This worked example follows a nanobody, a small single-domain antibody, posed against a DUF3783 domain-containing protein from unclassified Bacteroides. Nobody has measured binding here: the structures and the effects of every swap alike are computed by a model that predicts structure.

Target sequence: MEEVLLYNLDNEKGNRIKQLCALMKIRFKSVSRVDYLEPIGAIAGIKGVERKNIPFEGQAFTDEMIVFKNFSDKVLEDFLRRYRQSGIEKVALKAGLTPYNIVWNSFQLRDELMREHEEMSKLEK

Starting nanobody: QVQLQESGGGLVQAGGSLRLSCAVSGSNVRRYAMDWYRQAPGKQRELVASLLISGGTNYADSVKGRFTITRDNAKNTVYLQMNSLKPEDTAVYYCHAHRGLQITDLDNYKYWGQGTQVTVSS

The two are predicted to dock like this:
Amino acid sequence: MEEVLLYNLDNEKGNRIKQLCALMKIRFKSVSRVDYLEPIGAIAGIKGVERKNIPFEGQAFTDEMIVFKNFSDKVLEDFLRRYRQSGIEKVALKAGLTPYNIVWNSFQLRDELMREHEEMSKLEK
Amino acid sequence: QVQLQESGGGLVQAGGSLRLSCAVSGSNVRRYAMDWYRQAPGKQRELVASLLISGGTNYADSVKGRFTITRDNAKNTVYLQMNSLKPEDTAVYYCHAHRGLQITDLDNYKYWGQGTQVTVSS
Repeated sequence: MEEVLLYNLDNEKGNRIKQLCALMKIRFKSVSRVDYLEPIGAIAGIKGVERKNIPFEGQAFTDEMIVFKNFSDKVLEDFLRRYRQSGIEKVALKAGLTPYNIVWNSFQLRDELMREHEEMSKLEK
Repeated sequence: QVQLQESGGGLVQAGGSLRLSCAVSGSNVRRYAMDWYRQAPGKQRELVASLLISGGTNYADSVKGRFTITRDNAKNTVYLQMNSLKPEDTAVYYCHAHRGLQITDLDNYKYWGQGTQVTVSS
């Protein structure tokens, strides 16, 4: 059962993304800042990943982000293709769940995506 | 074409050590996040260790403190140092390369090696 976690997308772009998900029978969940210290696997309802029940209060990152749960490569490619065809503006931060990042909180995932981007920018083509 | 070739597997007594190698050809190893997976008979393939493009590492709880993933950029090779081996570490170990955590509109190819057998006897 495919699902996307949506960060900082409580806006018109996010509404269009949810409409695309509905057409493709993909579930979606908007992630509240209160949950940013919870393991992402717990937010996503992954069996065996427990909530820590540490509510976050304070300044959070404002980056738009999509996290993909249970996407096969084929479904992911189809989603990205339909996304492009729909004319919805891009969301720069997109990641899949892995066995190691399901225990990361949302800050850890976002920061690692930024570090990955920095390392890739250093490599020559 | 990117190819991954594992080596270094074999038979070892419990408590022993092995170092697995994964030689990468056809591309620069630095372009990939590199993982080691293992699959024991009758079990699902499980992630053992990851080396992120950022240089960070992650380990399964069952191997943390005993296994170390490293990379030698000059040899275009990734290693898995396995210490304090236990019979439950017996499995085929697979090297896996992918384009990292970030999903892009670009190529999201994944590459697998053919695997190397590790057998830990009592």

Residues are numbered sequentially along each chain shown, not by an antibody scheme.

In the starting pose, the long CDR3 loop does much of the work. Its Ile103 sits among the target's Phe68, Leu76, Lys94 and Ala95, and pairs backbone to backbone with the target's Lys94. Beside it, the binder's Leu101 packs against the target's Trp104 and Glu112, while its Gln102 hydrogen-bonds to the backbone of the target's Ala92. Binder Asp105 and Lys110 form salt bridges, the first with target Arg84 and Lys90, the second with target Asp73.

CDR2 covers a neighboring patch. Binder Leu52 lies against the target's Tyr100, Trp104 and Glu112; binder Ser50 and Asn58 also touch Tyr100, and binder Ser54 hydrogen-bonds to target Glu112. At the edge, Arg30 in CDR1 makes a salt bridge with target Glu119. This design is the first template, and each round is compared with the template of the moment.

## Round 1: Leu52→Met / Ile103→Val

The pair of swaps, one in CDR2 and one in CDR3, is predicted to leave the complex about as stable as before, so the template stays as it is. Met52 keeps the target's Trp104 and Glu112 but loses Tyr100. Val103 holds the old greasy contacts and the backbone pairing with target Lys94, and adds target Leu80. Both swaps trade one nonpolar side chain for another, which probably explains the small effect.

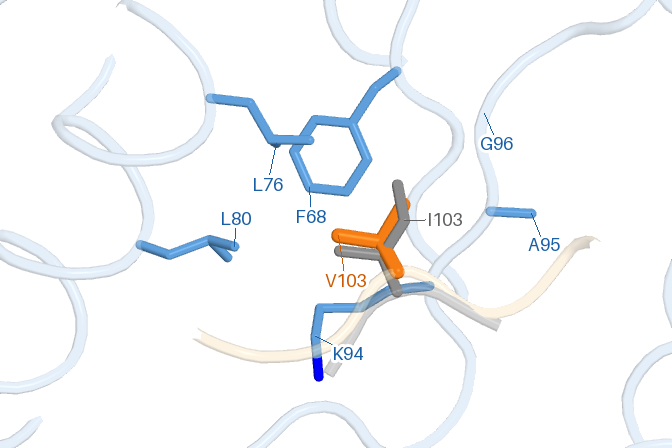
Ile103→Val, with the old side chain in gray, the new one in orange and target residues, including Phe68, Leu76, Leu80 and Lys94, in blue. The close-ups each come from a single predicted structure, whose polar contacts are dashed; only those that persist from model to model count as bonds in the text.

## Round 2: Gly56→Arg / Asn58→Glu

These two CDR2 swaps are favored by the calculation, and both enter the template. Gly56 had no steady contact with the target; Arg56 packs against the target's Trp104 and Glu112. Glu58 keeps Asn58's packing on target Tyr100 and adds a hydrogen bond to target Trp104. Arg56 also sits near the target's Arg115, a like charge, but the opposite charge of Glu112 may compensate. The swaps came together, so their shares can't be separated.

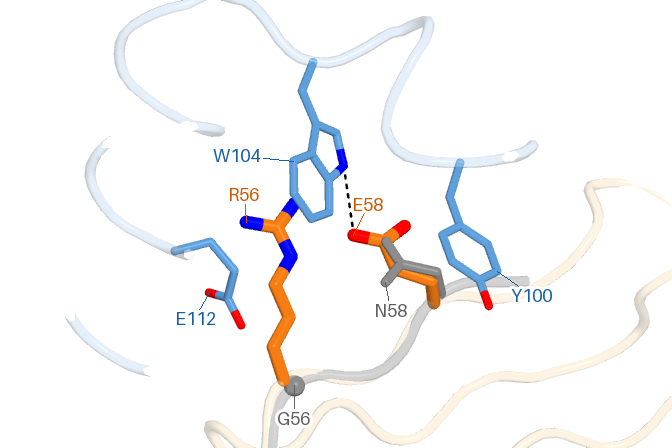
Gly56→Arg and Asn58→Glu beside the target's Tyr100, Trp104 and Glu112.

## Round 3: Gln102→Leu / Asn108→Phe

Both swaps lie in CDR3, and together they are predicted to stabilize the complex; the template takes them on. Gln102 gives up its side-chain hydrogen bond to the backbone of target Ala92, while Leu102 packs on the target's Leu93, Leu113 and His117. The backbone bond from position 102 to target Glu116 survives. Asn108 had no steady partner, whereas Phe108 covers target Leu76 and Glu77. A likely reason is the added nonpolar surface, though neither swap can claim the credit alone.

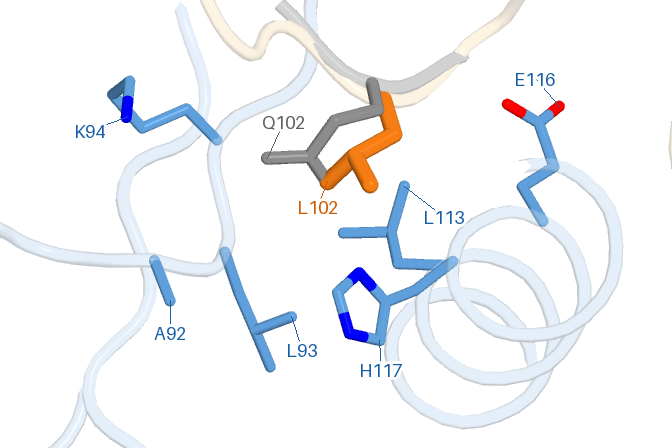
Gln102→Leu near the target's Leu93, Leu113, Glu116 and His117.

## Round 4: Arg31→Lys / Glu58→Leu

This combination of a CDR1 swap and a CDR2 swap is expected to hurt, and the template is unchanged. Lys31 keeps Arg31's contact with target Leu123, and Leu58 still rests on target Tyr100. The losses lie next door: binder Ser50 lets go of target Tyr100, and binder Leu52 of target Trp104. Replacing charged Glu58 with a greasy side chain may disturb this patch, but the pairing leaves that open.

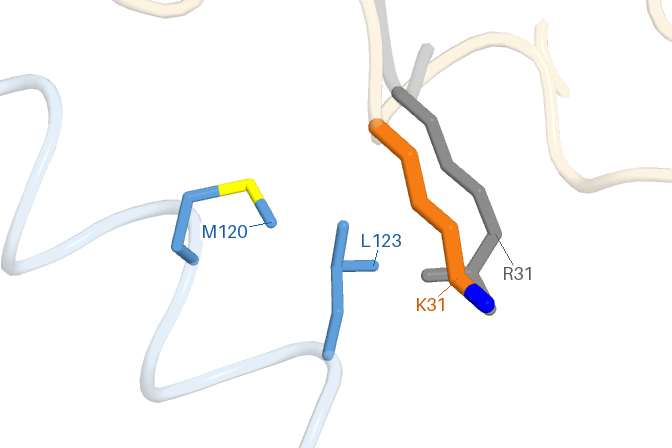
Arg31→Lys near the target's Met120 and Leu123.

## Round 5: Glu58→Leu / Asp105→Glu

Leu58 returns, now with a CDR3 swap, and the calculation disfavors the pair. The template stands. Leu58 again holds target Tyr100 while binder Ser50 and Leu52 lose the same contacts as in the previous round. In the current template, Asp105 only grazes target Leu80, and Glu105 finds no steady partner at all. The shared losses point toward position 58, but no round tests Leu58 by itself.

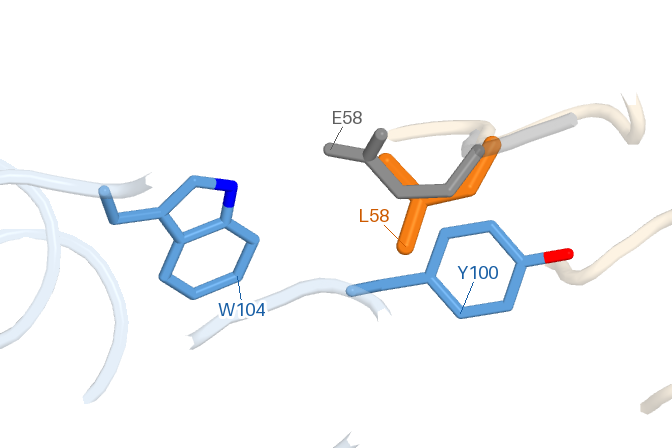
Glu58→Leu beside the target's Tyr100 and Trp104.

## Round 6: Leu102→Phe / Phe108→Val

Here two CDR3 side chains change size, and the complex is predicted to be strongly destabilized; neither swap is kept. Phe102 still meets target Leu113 and now Glu116, but loses target Leu93 and His117 as well as the backbone bond to Glu116. Val108 no longer reaches target Leu76 or Glu77. Binder Leu106 also leaves target Leu80. Phe102 is perhaps too bulky and Val108 too short, though the two effects can't be told apart.

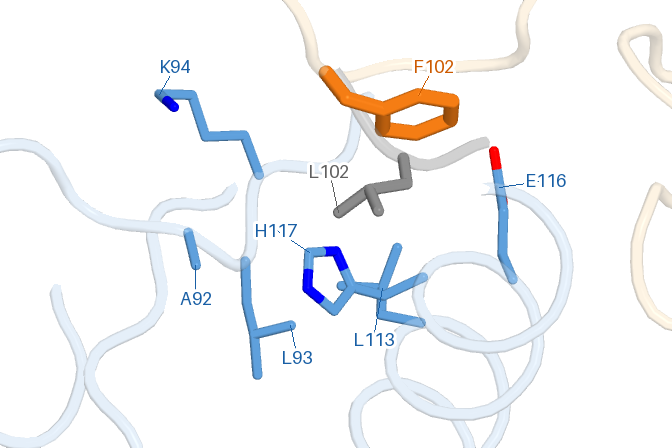
Leu102→Phe near the target's Leu93, Leu113, Glu116 and His117.

## Round 7: Leu101→Ile

This single CDR3 swap is expected to hurt, so Leu101 remains. In the template, Leu101 packs on the target's Ala95, Trp104, Leu109 and Leu113. Ile101 keeps Trp104 and Leu113, adds Glu112 and Glu116, and gains a backbone pairing with target Gly96, yet it loses Ala95 and Leu109. Binder Leu102 also drops target Leu93. Ile is as greasy as Leu, so the branched shape may be what fits less well.

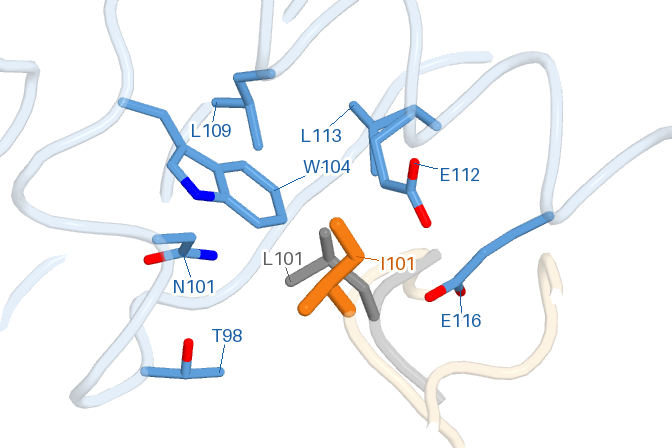
Leu101→Ile near the target's Trp104, Leu109, Leu113 and Glu116.

## Round 8: Leu101→Asp / Ile103→Arg

Putting two charged residues into the middle of CDR3 is predicted to destabilize the complex badly, and the template does not change. Asp101 merely grazes target Ala92, Glu116 and His117, and its backbone bond to Glu116 is gone. Arg103 leaves the greasy pocket and the pairing with target Lys94, ending up against target His117. A regained salt bridge between binder Asp105 and target Arg84 doesn't make up for this. Charge is probably a poor match for nonpolar surroundings, but the blame can't be divided.

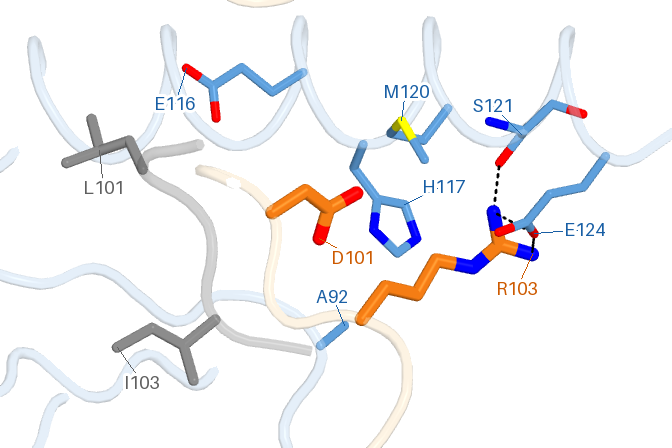
Leu101→Asp and Ile103→Arg, with the old binder laid onto the new pose, near the target's Ala92, Glu116 and His117.

## Round 9: Arg56→Lys / Leu101→Phe

One swap in CDR2 and one in CDR3 are together strongly disfavored by the calculation; the template keeps Arg56 and Leu101. Lys56 has only faint contact with target Trp104 and Glu112, where Arg56 packed firmly. Phe101 retains Trp104 and the backbone bond to target Glu116, and adds Thr98, Glu112 and Glu116, but gives up Ala95, Leu109 and Leu113. The larger ring may not fit the nonpolar site that Leu101 fills, though Lys56 could share the cost.

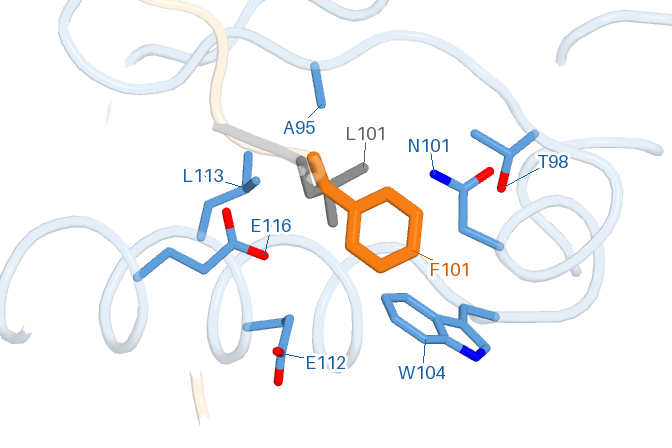
Leu101→Phe near the target's Ala95, Thr98, Trp104 and Leu113.

## Round 10: Ser50→Gly / Leu106→Met

This pair, from CDR2 and CDR3, is expected to hurt, and the template carries on without it. Gly50 has almost nothing left to offer target Tyr100. Met106 loses Leu106's contact with target Leu80. Binder Leu101 shifts as well, trading target Ala95, Leu109 and Leu113 for Glu112 and Glu116. Lost side-chain contact is a plausible cause, but which swap matters more is unknown.

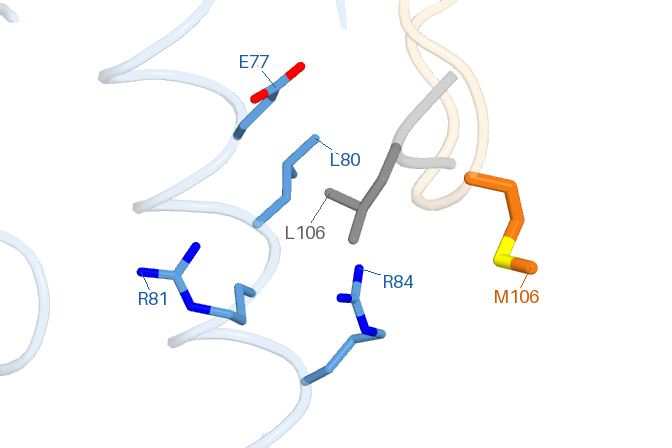
Leu106→Met near the target's Glu77, Leu80 and Arg84.

## Round 11: Ser50→Asp

Now position 50 in CDR2 changes alone, and the swap is predicted to destabilize the complex. Ser50 stays in the template. Ser50 packs on target Tyr100, while Asp50 hardly meets it, and no other contact is seen to change. A negative charge may be less at ease than a small neutral side chain against this aromatic ring.

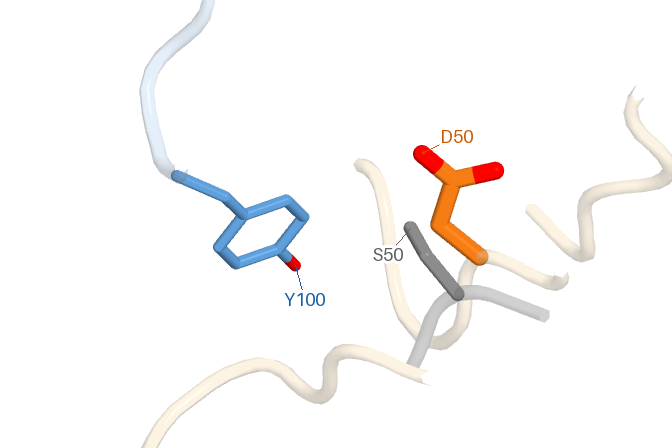
Ser50→Asp beside the target's Tyr100.

## Round 12: Leu52→Val

Shortening this CDR2 side chain is expected to hurt a great deal, and Leu52 is retained. Leu52 packs on target Trp104 and Glu112; Val52 loses the first and just brushes the second. Binder Ser50 also releases target Tyr100. Binder Arg56 gains a salt bridge with target Glu112, which evidently isn't enough in the model. The likely reason is that Val is too short to cover Trp104.

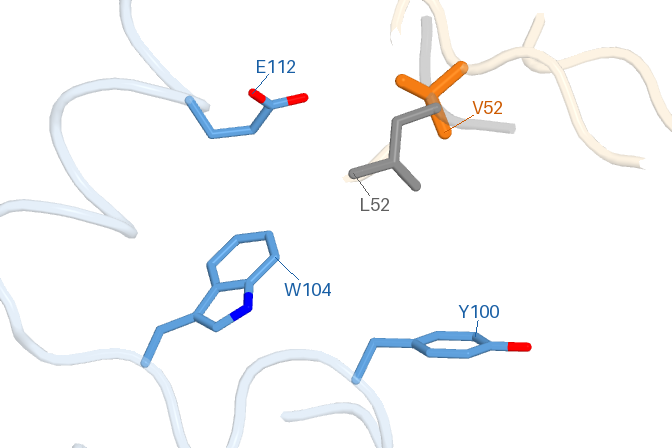
Leu52→Val near the target's Tyr100, Trp104 and Glu112.

## Round 13: Leu102→Gly

Removing the side chain at this CDR3 position is disfavored by the calculation, leaving the template with Leu102. Gly102 keeps the backbone bond to target Glu116 but loses all packing on target Leu93, Leu113 and His117. Binder Leu106 also leaves target Leu80. Lost nonpolar contact is the simplest explanation, and this time the swap stands alone.

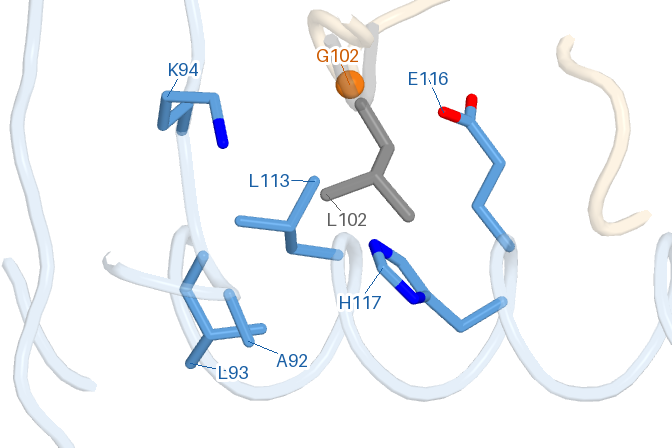
Leu102→Gly near the target's Leu93, Leu113, Glu116 and His117.

## Round 14: Leu52→Ser / Leu101→Trp

With one swap in each of CDR2 and CDR3, the complex is predicted to be much less stable, and the template is left alone. Ser52 only skims target Glu112 and Glu116. Trp101 touches many target residues, among them Thr98, Tyr100, Asn101 and Trp104, and keeps the backbone bond to Glu116, yet it abandons Ala95, Leu109 and Leu113. Ser52 is probably too small and polar to replace Leu52; how much Trp101 adds to the harm is unclear.

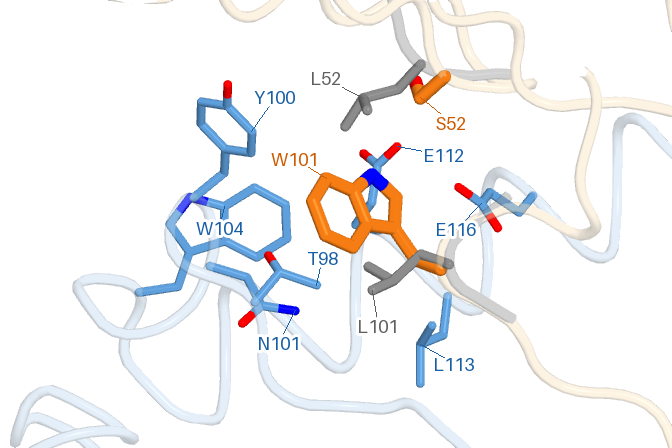
Leu52→Ser and Leu101→Trp near the target's Thr98, Tyr100, Trp104 and Glu112.

## Round 15: Ser50→Arg / Glu58→Trp

These two CDR2 swaps bring in larger side chains and are expected to hurt severely, so both are dropped. Arg50 and Trp58 each still pack on target Tyr100, but binder Leu52 loses target Trp104. Crowding around Tyr100 may push Leu52 aside, an inference that can't be assigned to either swap.

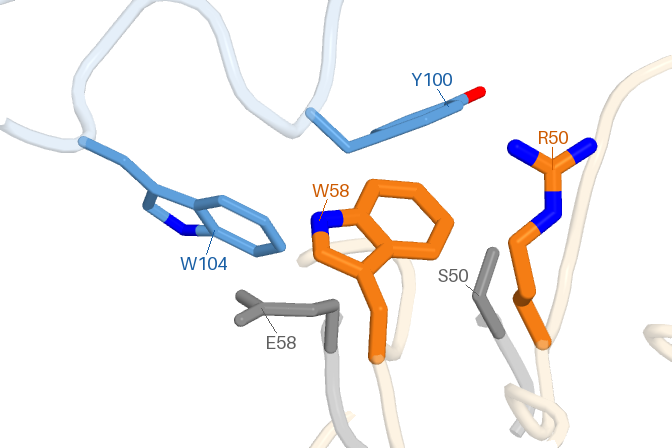
Ser50→Arg and Glu58→Trp beside the target's Tyr100 and Trp104.

## Round 16: Asp107→Ser

This single CDR3 swap is favored by the calculation, and Ser107 joins the template. Neither Asp107 nor Ser107 has a steady contact with the target. Elsewhere, the backbone of binder Val48 gains a hydrogen bond to target Tyr100 and binder Phe108 adds target Asp73, while binder Leu106 loses target Leu80. These distant changes don't clearly explain the gain.

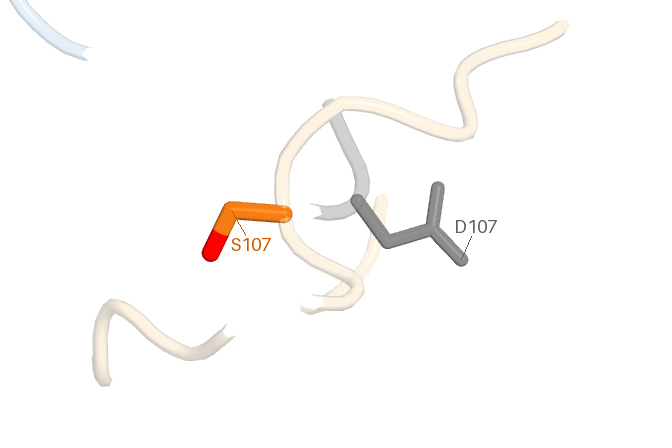
Asp107→Ser, with no target residue close enough to be drawn.

## Round 17: Leu101→His

The last swap, back in CDR3, is predicted to destabilize the complex strongly, and Leu101 stays. In the newest template, Leu101 packs on target Trp104 and its backbone bonds to target Glu116. His101 keeps both and adds packing on Thr98, Asn101 and Glu116, plus a hydrogen bond to Asn101. Even so, binder Leu52 loses target Glu112, binder Arg56 loses Trp104, and Val48's backbone bond to Tyr100 disappears. A polar ring seems a poor stand-in for Leu here.

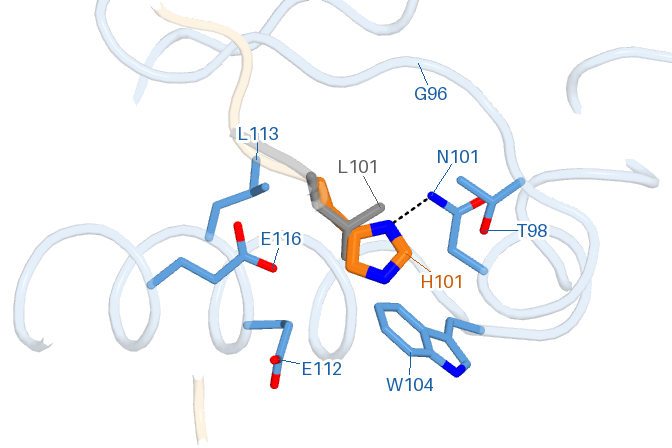
Leu101→His near the target's Thr98, Asn101, Trp104 and Glu116.

## The final design

The best design is the template from Round 16, carrying Gly56→Arg, Asn58→Glu, Gln102→Leu, Asn108→Phe and Asp107→Ser. It is predicted to be far better than the start.

Final nanobody: QVQLQESGGGLVQAGGSLRLSCAVSGSNVRRYAMDWYRQAPGKQRELVASLLISGRTEYADSVKGRFTITRDNAKNTVYLQMNSLKPEDTAVYYCHAHRGLLITDLSFYKYWGQGTQVTVSS

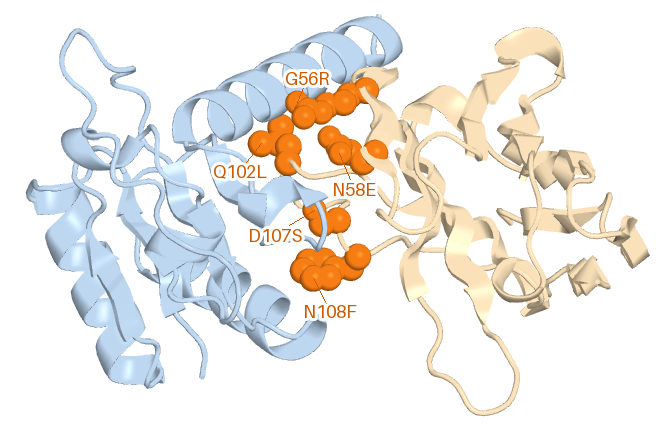
The whole final complex, with the target in pale blue, the binder in pale orange and the side chains that differ from the start as orange spheres.

## What this target wants from a binder

The predictions favor a greasy CDR3 core. Position 101 wants Leu: Ile and His each do worse alone, and Asp, Phe and Trp fare badly in pairs. More contacts there don't mean a better design. Position 102 also favors Leu, since Gly alone hurts, and Phe fails in a pair. Position 103 suits Ile, with Val apparently tolerated and Arg best avoided. Phe108 came in with Leu102, so its own value is likely but unproven.

In CDR2, position 52 needs the reach of Leu; Val alone costs a lot, while Met looked neutral in a pair. A small, neutral Ser suits position 50, where Asp hurts alone. Arg56 and Glu58 are favored as a pair, and every Leu or Trp tried at 58 lost ground in company with another swap.

Around this core, the predicted salt bridges pair binder Arg30 with target Glu119, Asp105 with Arg84, and Lys110 with Asp73. Arg30 and Lys110 were never varied, so keeping them is sensible rather than tested. Ser107 is favored for reasons the contacts don't show.